Researcher: A tryptophan sits one helical turn from a proline in the binding site of this target, a MarR family DNA-binding transcriptional regulator from Streptococcus.

The target sequence is: MPDNIQETLEGCLFFSVKRLDRALDKFTEDAFRKIGMSHSYALVLFILNQENGKCYKELANILCIAPPSLTKIIDKLVHRGFVTITRDGRTKRVFITKRGRELTPIIWEVFHDTRREFMKMTQTYDLSTIIDQINCLTKRIK

The starting minibinder, 65 residues long, is: ELSDEELQRMIEMGKELAKEAKEKGLSEEEAIKLAKEAAKKLPSLIARIIIILTRYYAFGKYPNQ

A model of the two together, with the target as the first chain:
Amino acid sequence: MPDNIQETLEGCLFFSVKRLDRALDKFTEDAFRKIGMSHSYALVLFILNQENGKCYKELANILCIAPPSLTKIIDKLVHRGFVTITRDGRTKRVFITKRGRELTPIIWEVFHDTRREFMKMTQTYDLSTIIDQINCLTKRIK
Amino acid sequence: ELSDEELQRMIEMGKELAKEAKEKGLSEEEAIKLAKEAAKKLPSLIARIIIILTRYYAFGKYPNQ
Repeated sequence: MPDNIQETLEGCLFFSVKRLDRALDKFTEDAFRKIGMSHSYALVLFILNQENGKCYKELANILCIAPPSLTKIIDKLVHRGFVTITRDGRTKRVFITKRGRELTPIIWEVFHDTRREFMKMTQTYDLSTIIDQINCLTKRIK
Repeated sequence: ELSDEELQRMIEMGKELAKEAKEKGLSEEEAIKLAKEAAKKLPSLIARIIIILTRYYAFGKYPNQ
């Protein structure tokens, strides 16, 4: 039997999810590259603009990333003057600065423009059902 | 790719246009037209950003509000 690894991996949920994740990452990173920003940095600023003073644990959970990855993102944002870190007892909390807030209308436009483009590209698919099933699978596995 | 300095300049332009819009008592539609005219010779991305910033600083609205 000829070995068709490509077709085998295409039928595998694990690798299908990995391929989709990489495609979505590239799509969003390409959009934010135009304004010199990563999608992760933009998301942190967007979240803090809505609800300031979140701790590292809260931010890592919302972003679905590991704590060391978040620390790297926050350090970069501090260096660029977009956030500050304040201690509240044993907890570190992150605050968006005035300079960071000034970027949020631009971030919002890039985010919604990217979403509009994605919806056009995928309008022939039932995304609500796909998302629901992915969320159900995630809950079942956890 | 826009630098931090370029983004800051666009923020300042948006603030100046918003100040003019407020001083003249312009409606949102009129302020958008003001910003479009001011940015008409700029690249499409930059012009769109300036319009968004003018609207934000004049009316407190994000895109889609």

How do they meet?

Modeller: Every structure and outcome here is a computed prediction, with no experimental measurement behind it. The binder's third helix lies against target P105, I106 and E109, and the loop after it reaches that tryptophan, W108. The binder's opening residues meet target R33, K34 and I35, while its first helix touches R80, E102 and L103.

Researcher: The starting design is our incumbent, the best so far, and each trial builds on whichever design holds that place. What do I11Y in helix 1 and P63F in the tail loop do together?

Modeller: The predicted effect is strongly negative. Binder I11 rests on target E102 and binder P63 on target W108 and E109, but the double mutant has no reliable placement. This trial alone cannot divide the blame.

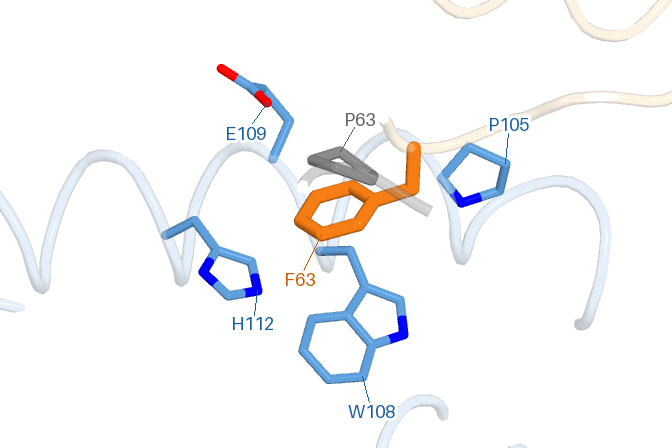
P63F is shown with the old side chain in gray, the new in orange, and target P105, W108, E109 and H112 in blue. Dashes in these pictures mark polar contacts in a single prediction; the text counts only contacts that most of the models share.

Researcher: And P63F by itself?

Modeller: Its predicted effect is negative. Again the binder cannot be placed with confidence, so there are no new contacts to interpret. Proline restricts the backbone, and may help hold this loop against the target.

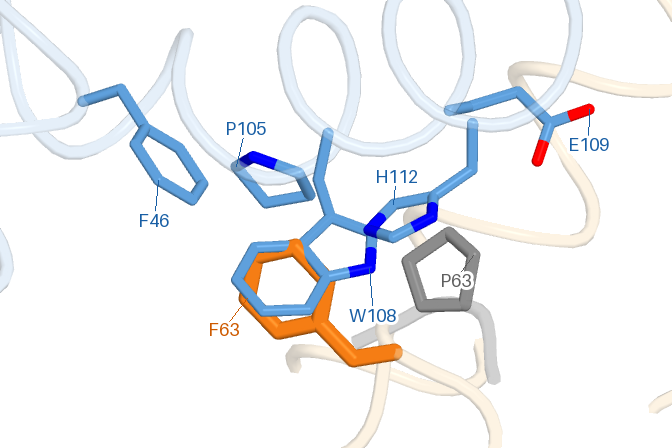
P63F is shown with the variant laid onto the earlier design's pose, near target F46, P105, W108, E109 and H112.

Researcher: What about Y56I, in helix 3?

Modeller: That mutation has a negative predicted effect. The tyrosine lies against target P105, whereas the variant's position is uncertain. Aromatic rings often stack well on proline, which a branched isoleucine may be unable to imitate.

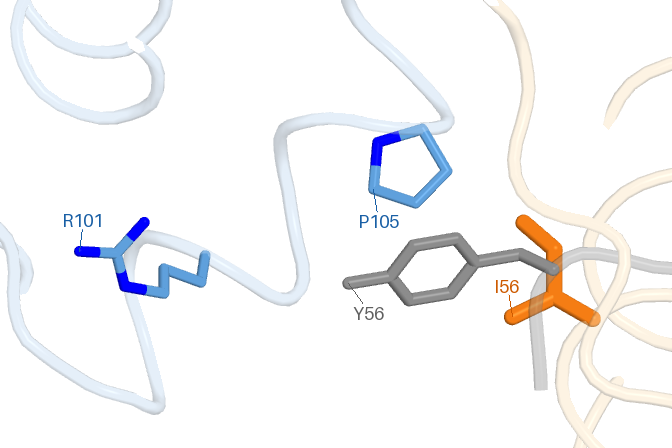
Y56I is shown with target R101 and P105.

Researcher: How does E1Q, at the binder's amino terminus, fare?

Modeller: The predicted effect is about neutral. Glutamine keeps the contact with target R33 and adds G36, suggesting that the negative charge is dispensable. The starting design remains the incumbent.

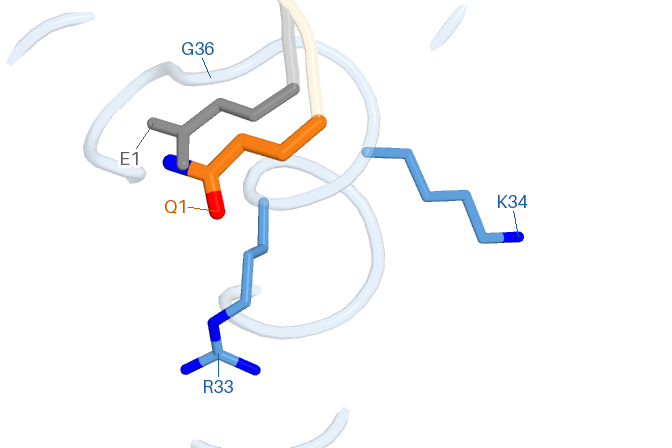
E1Q is shown with target R33, K34 and G36.

Researcher: What comes of pairing M10L and I11V in helix 1?

Modeller: The predicted effect is positive, and both enter the incumbent. Binder position 10 has no consistent target contact before or after, and V11 touches target E102 as isoleucine does. Elsewhere, binder D4 gains contact with target F82, and binder N64 with target H112. The binder may settle a little differently, but neither mutation can be credited alone.

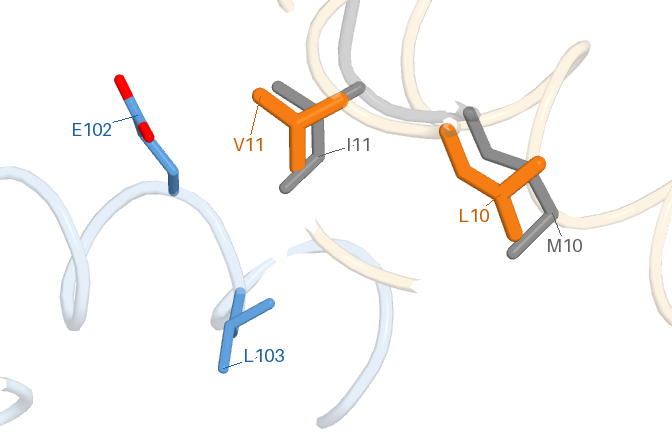
I11V and M10L are shown with target E102 and L103.

Researcher: And L53Y, in helix 3?

Modeller: This has a positive predicted effect and is carried forward. Leucine touches target P105 and I106. Tyrosine keeps both, adds E102, and hydrogen bonds to the backbone of E102 and I106, so it plausibly suits a spot offering both nonpolar surface and polar backbone atoms. Binder Y57 also gains packing and a hydrogen bond with target E102, and binder P63 reaches target P105. Binder D4 and V11 lose their contacts with target F82 and E102 respectively, while binder K15 is no longer near the like charge of target K98.

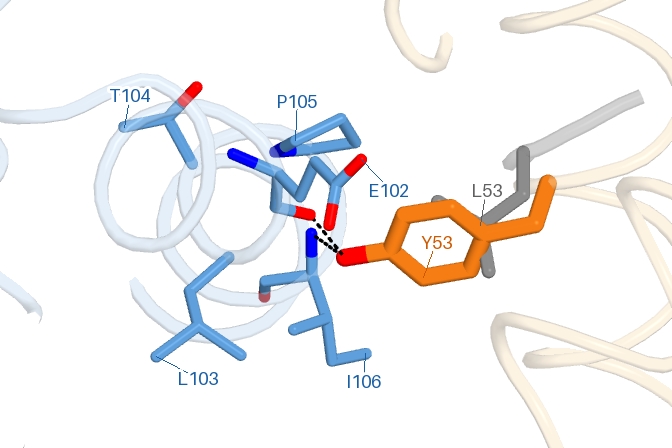
L53Y is shown with target E102, L103, T104, P105 and I106.

Researcher: What does I49L do, one turn earlier in that helix?

Modeller: The predicted effect is strongly negative. Either side chain touches target I106, so the direct contact does not explain it. However, binder Y53 loses its hydrogen bond to the I106 backbone, and binder Y57 its packing against target E102. Isoleucine's shape may help position those neighbours.

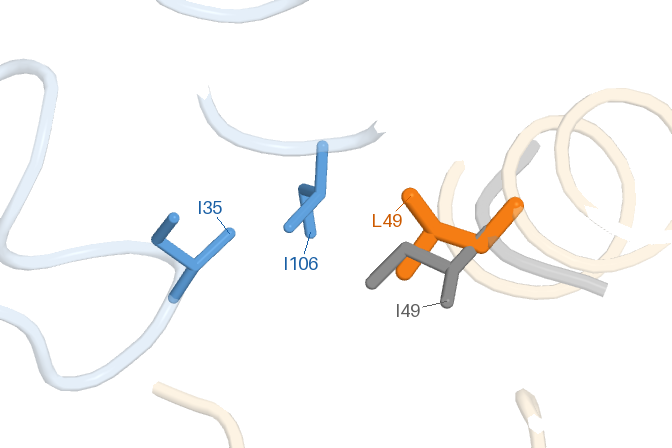
I49L is shown with target I35 and I106.

Researcher: Back at the amino terminus, what about E1F?

Modeller: Here the predicted effect is negative. Phenylalanine keeps target R33 and adds K34, so the contacts offer no clear cause. Since glutamine is tolerated, this end may simply prefer a polar side chain.

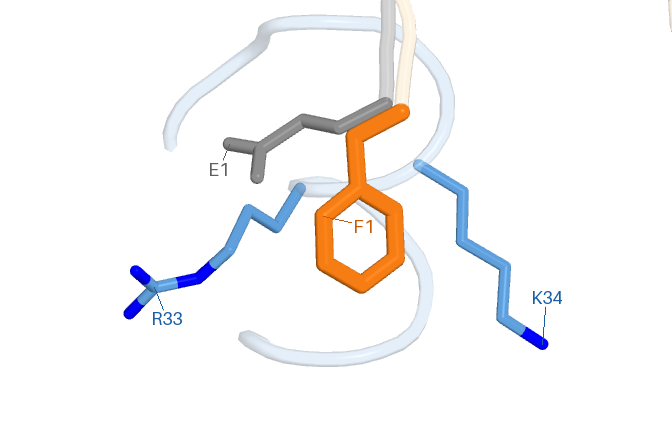
E1F is shown with target R33 and K34.

Researcher: How does L45F, early in helix 3, turn out?

Modeller: Its predicted effect is positive, and F45 joins the incumbent. Leucine touches only target K34, while the ring spans K34, I35 and I106, probably covering that nonpolar patch more fully. Binder D4 regains target F82, although binder L2 loses its packing against target I35, and binder Y57 against target E102.

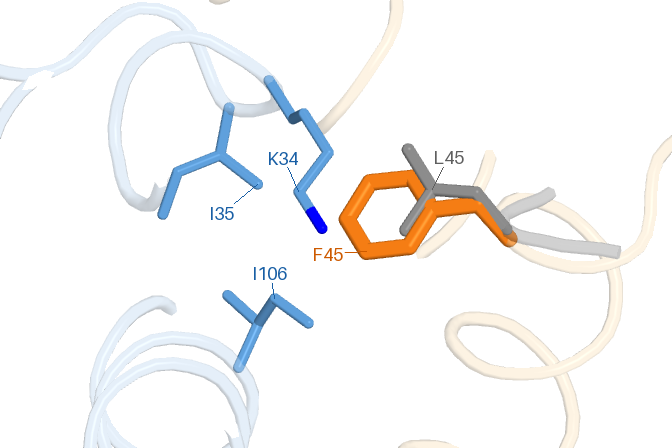
L45F is shown with target K34, I35 and I106.

Researcher: What happens with I52E, in the middle of helix 3?

Modeller: The predicted effect is large and negative. Isoleucine rests against target P105 and E109. Glutamate gives up that packing and puts a negative charge beside E109, where repulsion is likely. Binder F45 also loses target I106, binder D4 loses target F82, and binder R48 comes near the like charge of target R116.

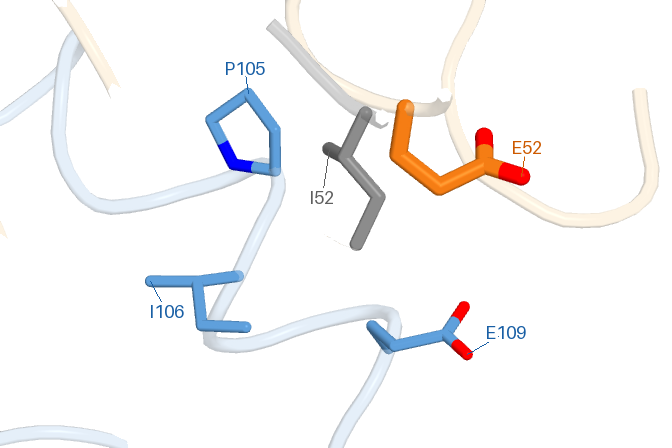
I52E is shown with target P105, I106 and E109.

Researcher: And I52A at the same position?

Modeller: It too has a strongly negative predicted effect. Alanine only grazes target P105 and E109. Binder F45 trades target I106 for V110, binder L7 trades target L103 for I106, and binder D4 loses target F82. No charge is introduced, so missing nonpolar bulk may explain much of both results.

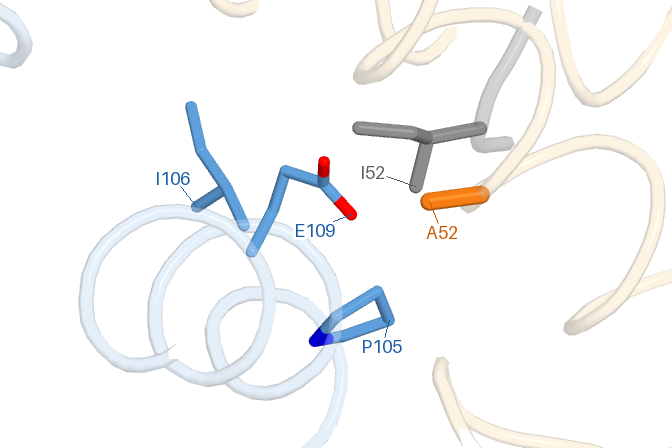
I52A is shown with target P105, I106 and E109.

Researcher: What does N64D do in the tail loop?

Modeller: The predicted effect is essentially neutral, so the incumbent keeps N64. Asparagine just brushes target E109 and H112, while aspartate lies against H112 and hydrogen bonds to it. A bond near the end of a chain may gain little over bonding to water.

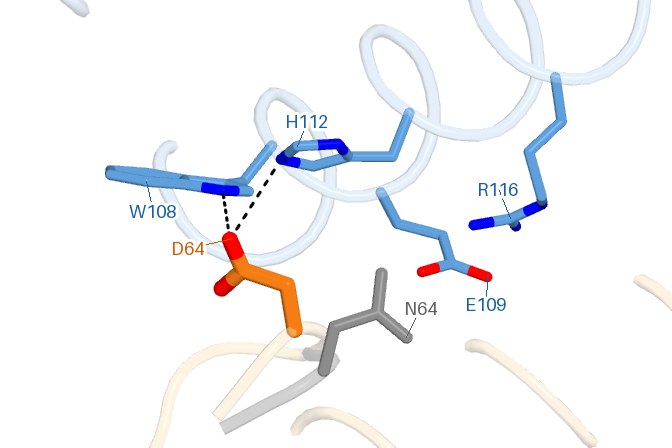
N64D is shown with target W108, E109, H112 and R116.

Researcher: How about I49M with Y57A, both in helix 3?

Modeller: Together their predicted effect is strongly negative. Methionine keeps target I106 and adds E109, but alanine cannot make the tyrosine's hydrogen bond to target E102. Target I106 loses its contact with binder F45 and its hydrogen bond with binder Y53. Binder R48 stops packing against target E109 and nears target R116. Either mutation, or both, could be responsible.

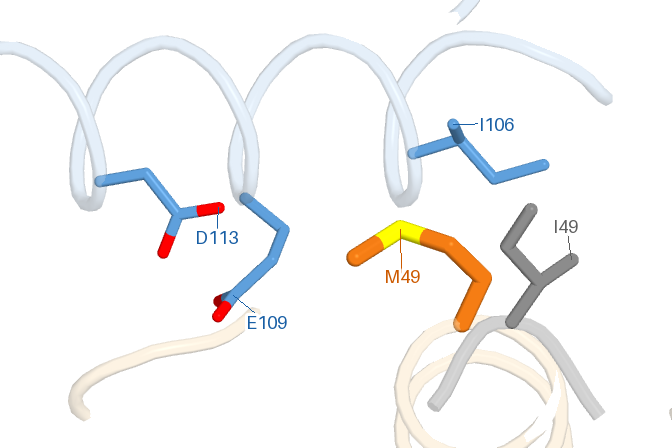
I49M is shown with target I106, E109 and D113.

Researcher: What follows from P63W in the tail loop?

Modeller: A large negative predicted effect. In the incumbent, proline sits against target P105 and E109, whereas tryptophan touches H112 instead. Binder F45 loses target I106 and binder R48 approaches target R116, suggesting that the disturbance spreads along the interface.

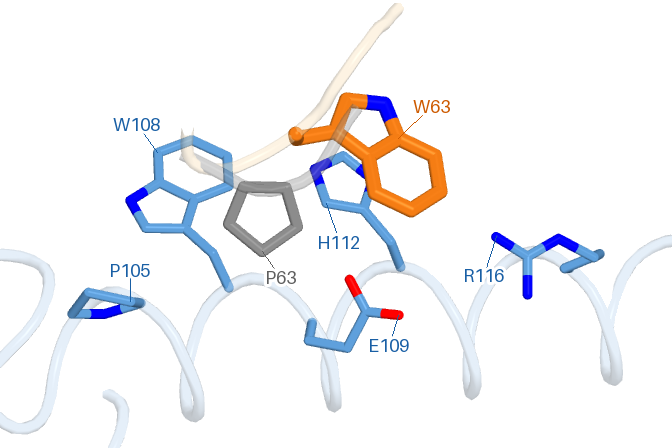
P63W is shown with target P105, W108, E109, H112 and R116.

Researcher: And P63F, now on the present incumbent?

Modeller: The predicted effect is strongly negative. Phenylalanine exchanges target P105 and E109 for W108 and H112, and binder F45 again loses target I106. Both aromatic replacements find contacts, yet apparently neither makes up for proline's compact, rigid fit.

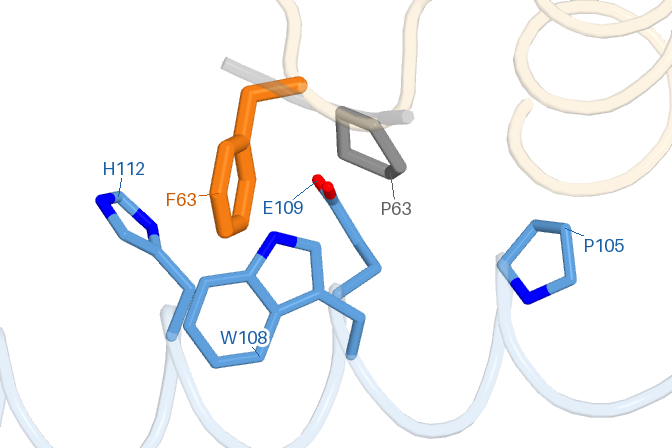
P63F is shown with target P105, W108, E109 and H112.

Researcher: What about I52P in helix 3, combined with N64S in the tail?

Modeller: For this pair the predicted effect is strongly negative. Binder I52 packs against target P105 and E109, and binder N64 skims the surface, but the variant has no trustworthy bound arrangement. Proline in mid-helix is the likelier cause because it disrupts backbone hydrogen bonding, though neither mutation is isolated.

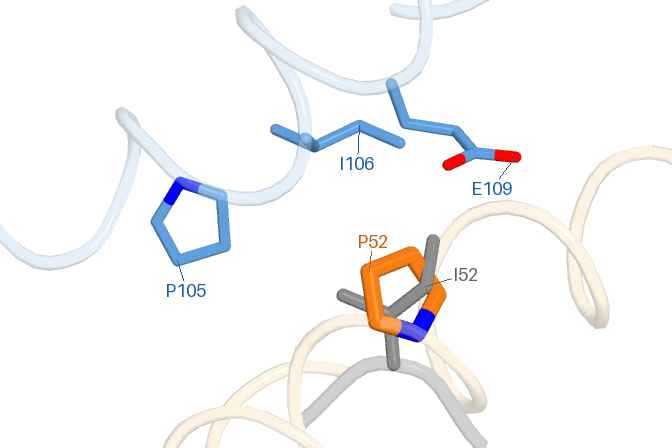
I52P is shown with target P105, I106 and E109.

Researcher: Which design is best overall?

Modeller: The incumbent carrying M10L, I11V, L45F and L53Y. Relative to the start, the combined predicted effect is strongly positive, and the interface is modelled with confidence.

Its sequence is: ELSDEELQRLVEMGKELAKEAKEKGLSEEEAIKLAKEAAKKLPSFIARIIIIYTRYYAFGKYPNQ

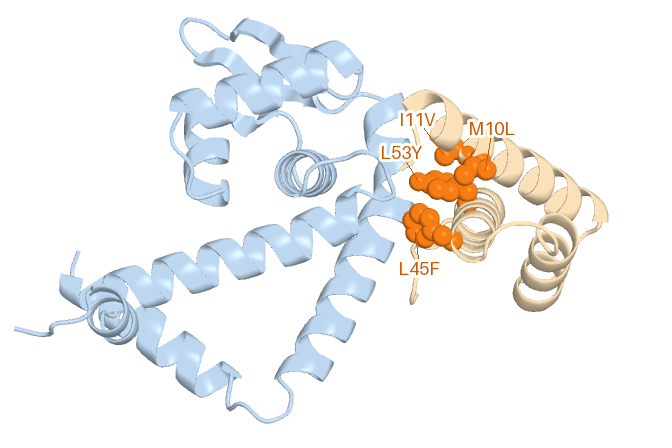
The whole final complex is shown with the target in pale blue, the binder in pale orange, and side chains that differ from the start as orange spheres.

Researcher: What does this target want from a binder?

Modeller: The predictions favor a helix fitted closely over target P105, I106 and E109. On the binder, that means phenylalanine at 45 to span target I35 and I106, isoleucines at 49 and 52, tyrosine at 53 to pack and bond to the target backbone, and tyrosine at 56 against target P105. In the tail they favor proline at 63.

Polar contacts surround this core, though no trial isolates their value. Binder D4 forms a salt bridge with target R80, binder K15 with target E102, and binder R48 with target E109 and D113. Binder Y57 hydrogen bonds to target E102, and binder Y62 to target N49 and T104 while lying against W108.

The predictions disfavor shrinking binder position 52 or making it acidic, reshaping 49 even to leucine, and placing aromatic rings at 1 or 63. An added contact appears most useful when it extends the fit around target P105 and I106 while preserving the neighbouring contacts with those two residues.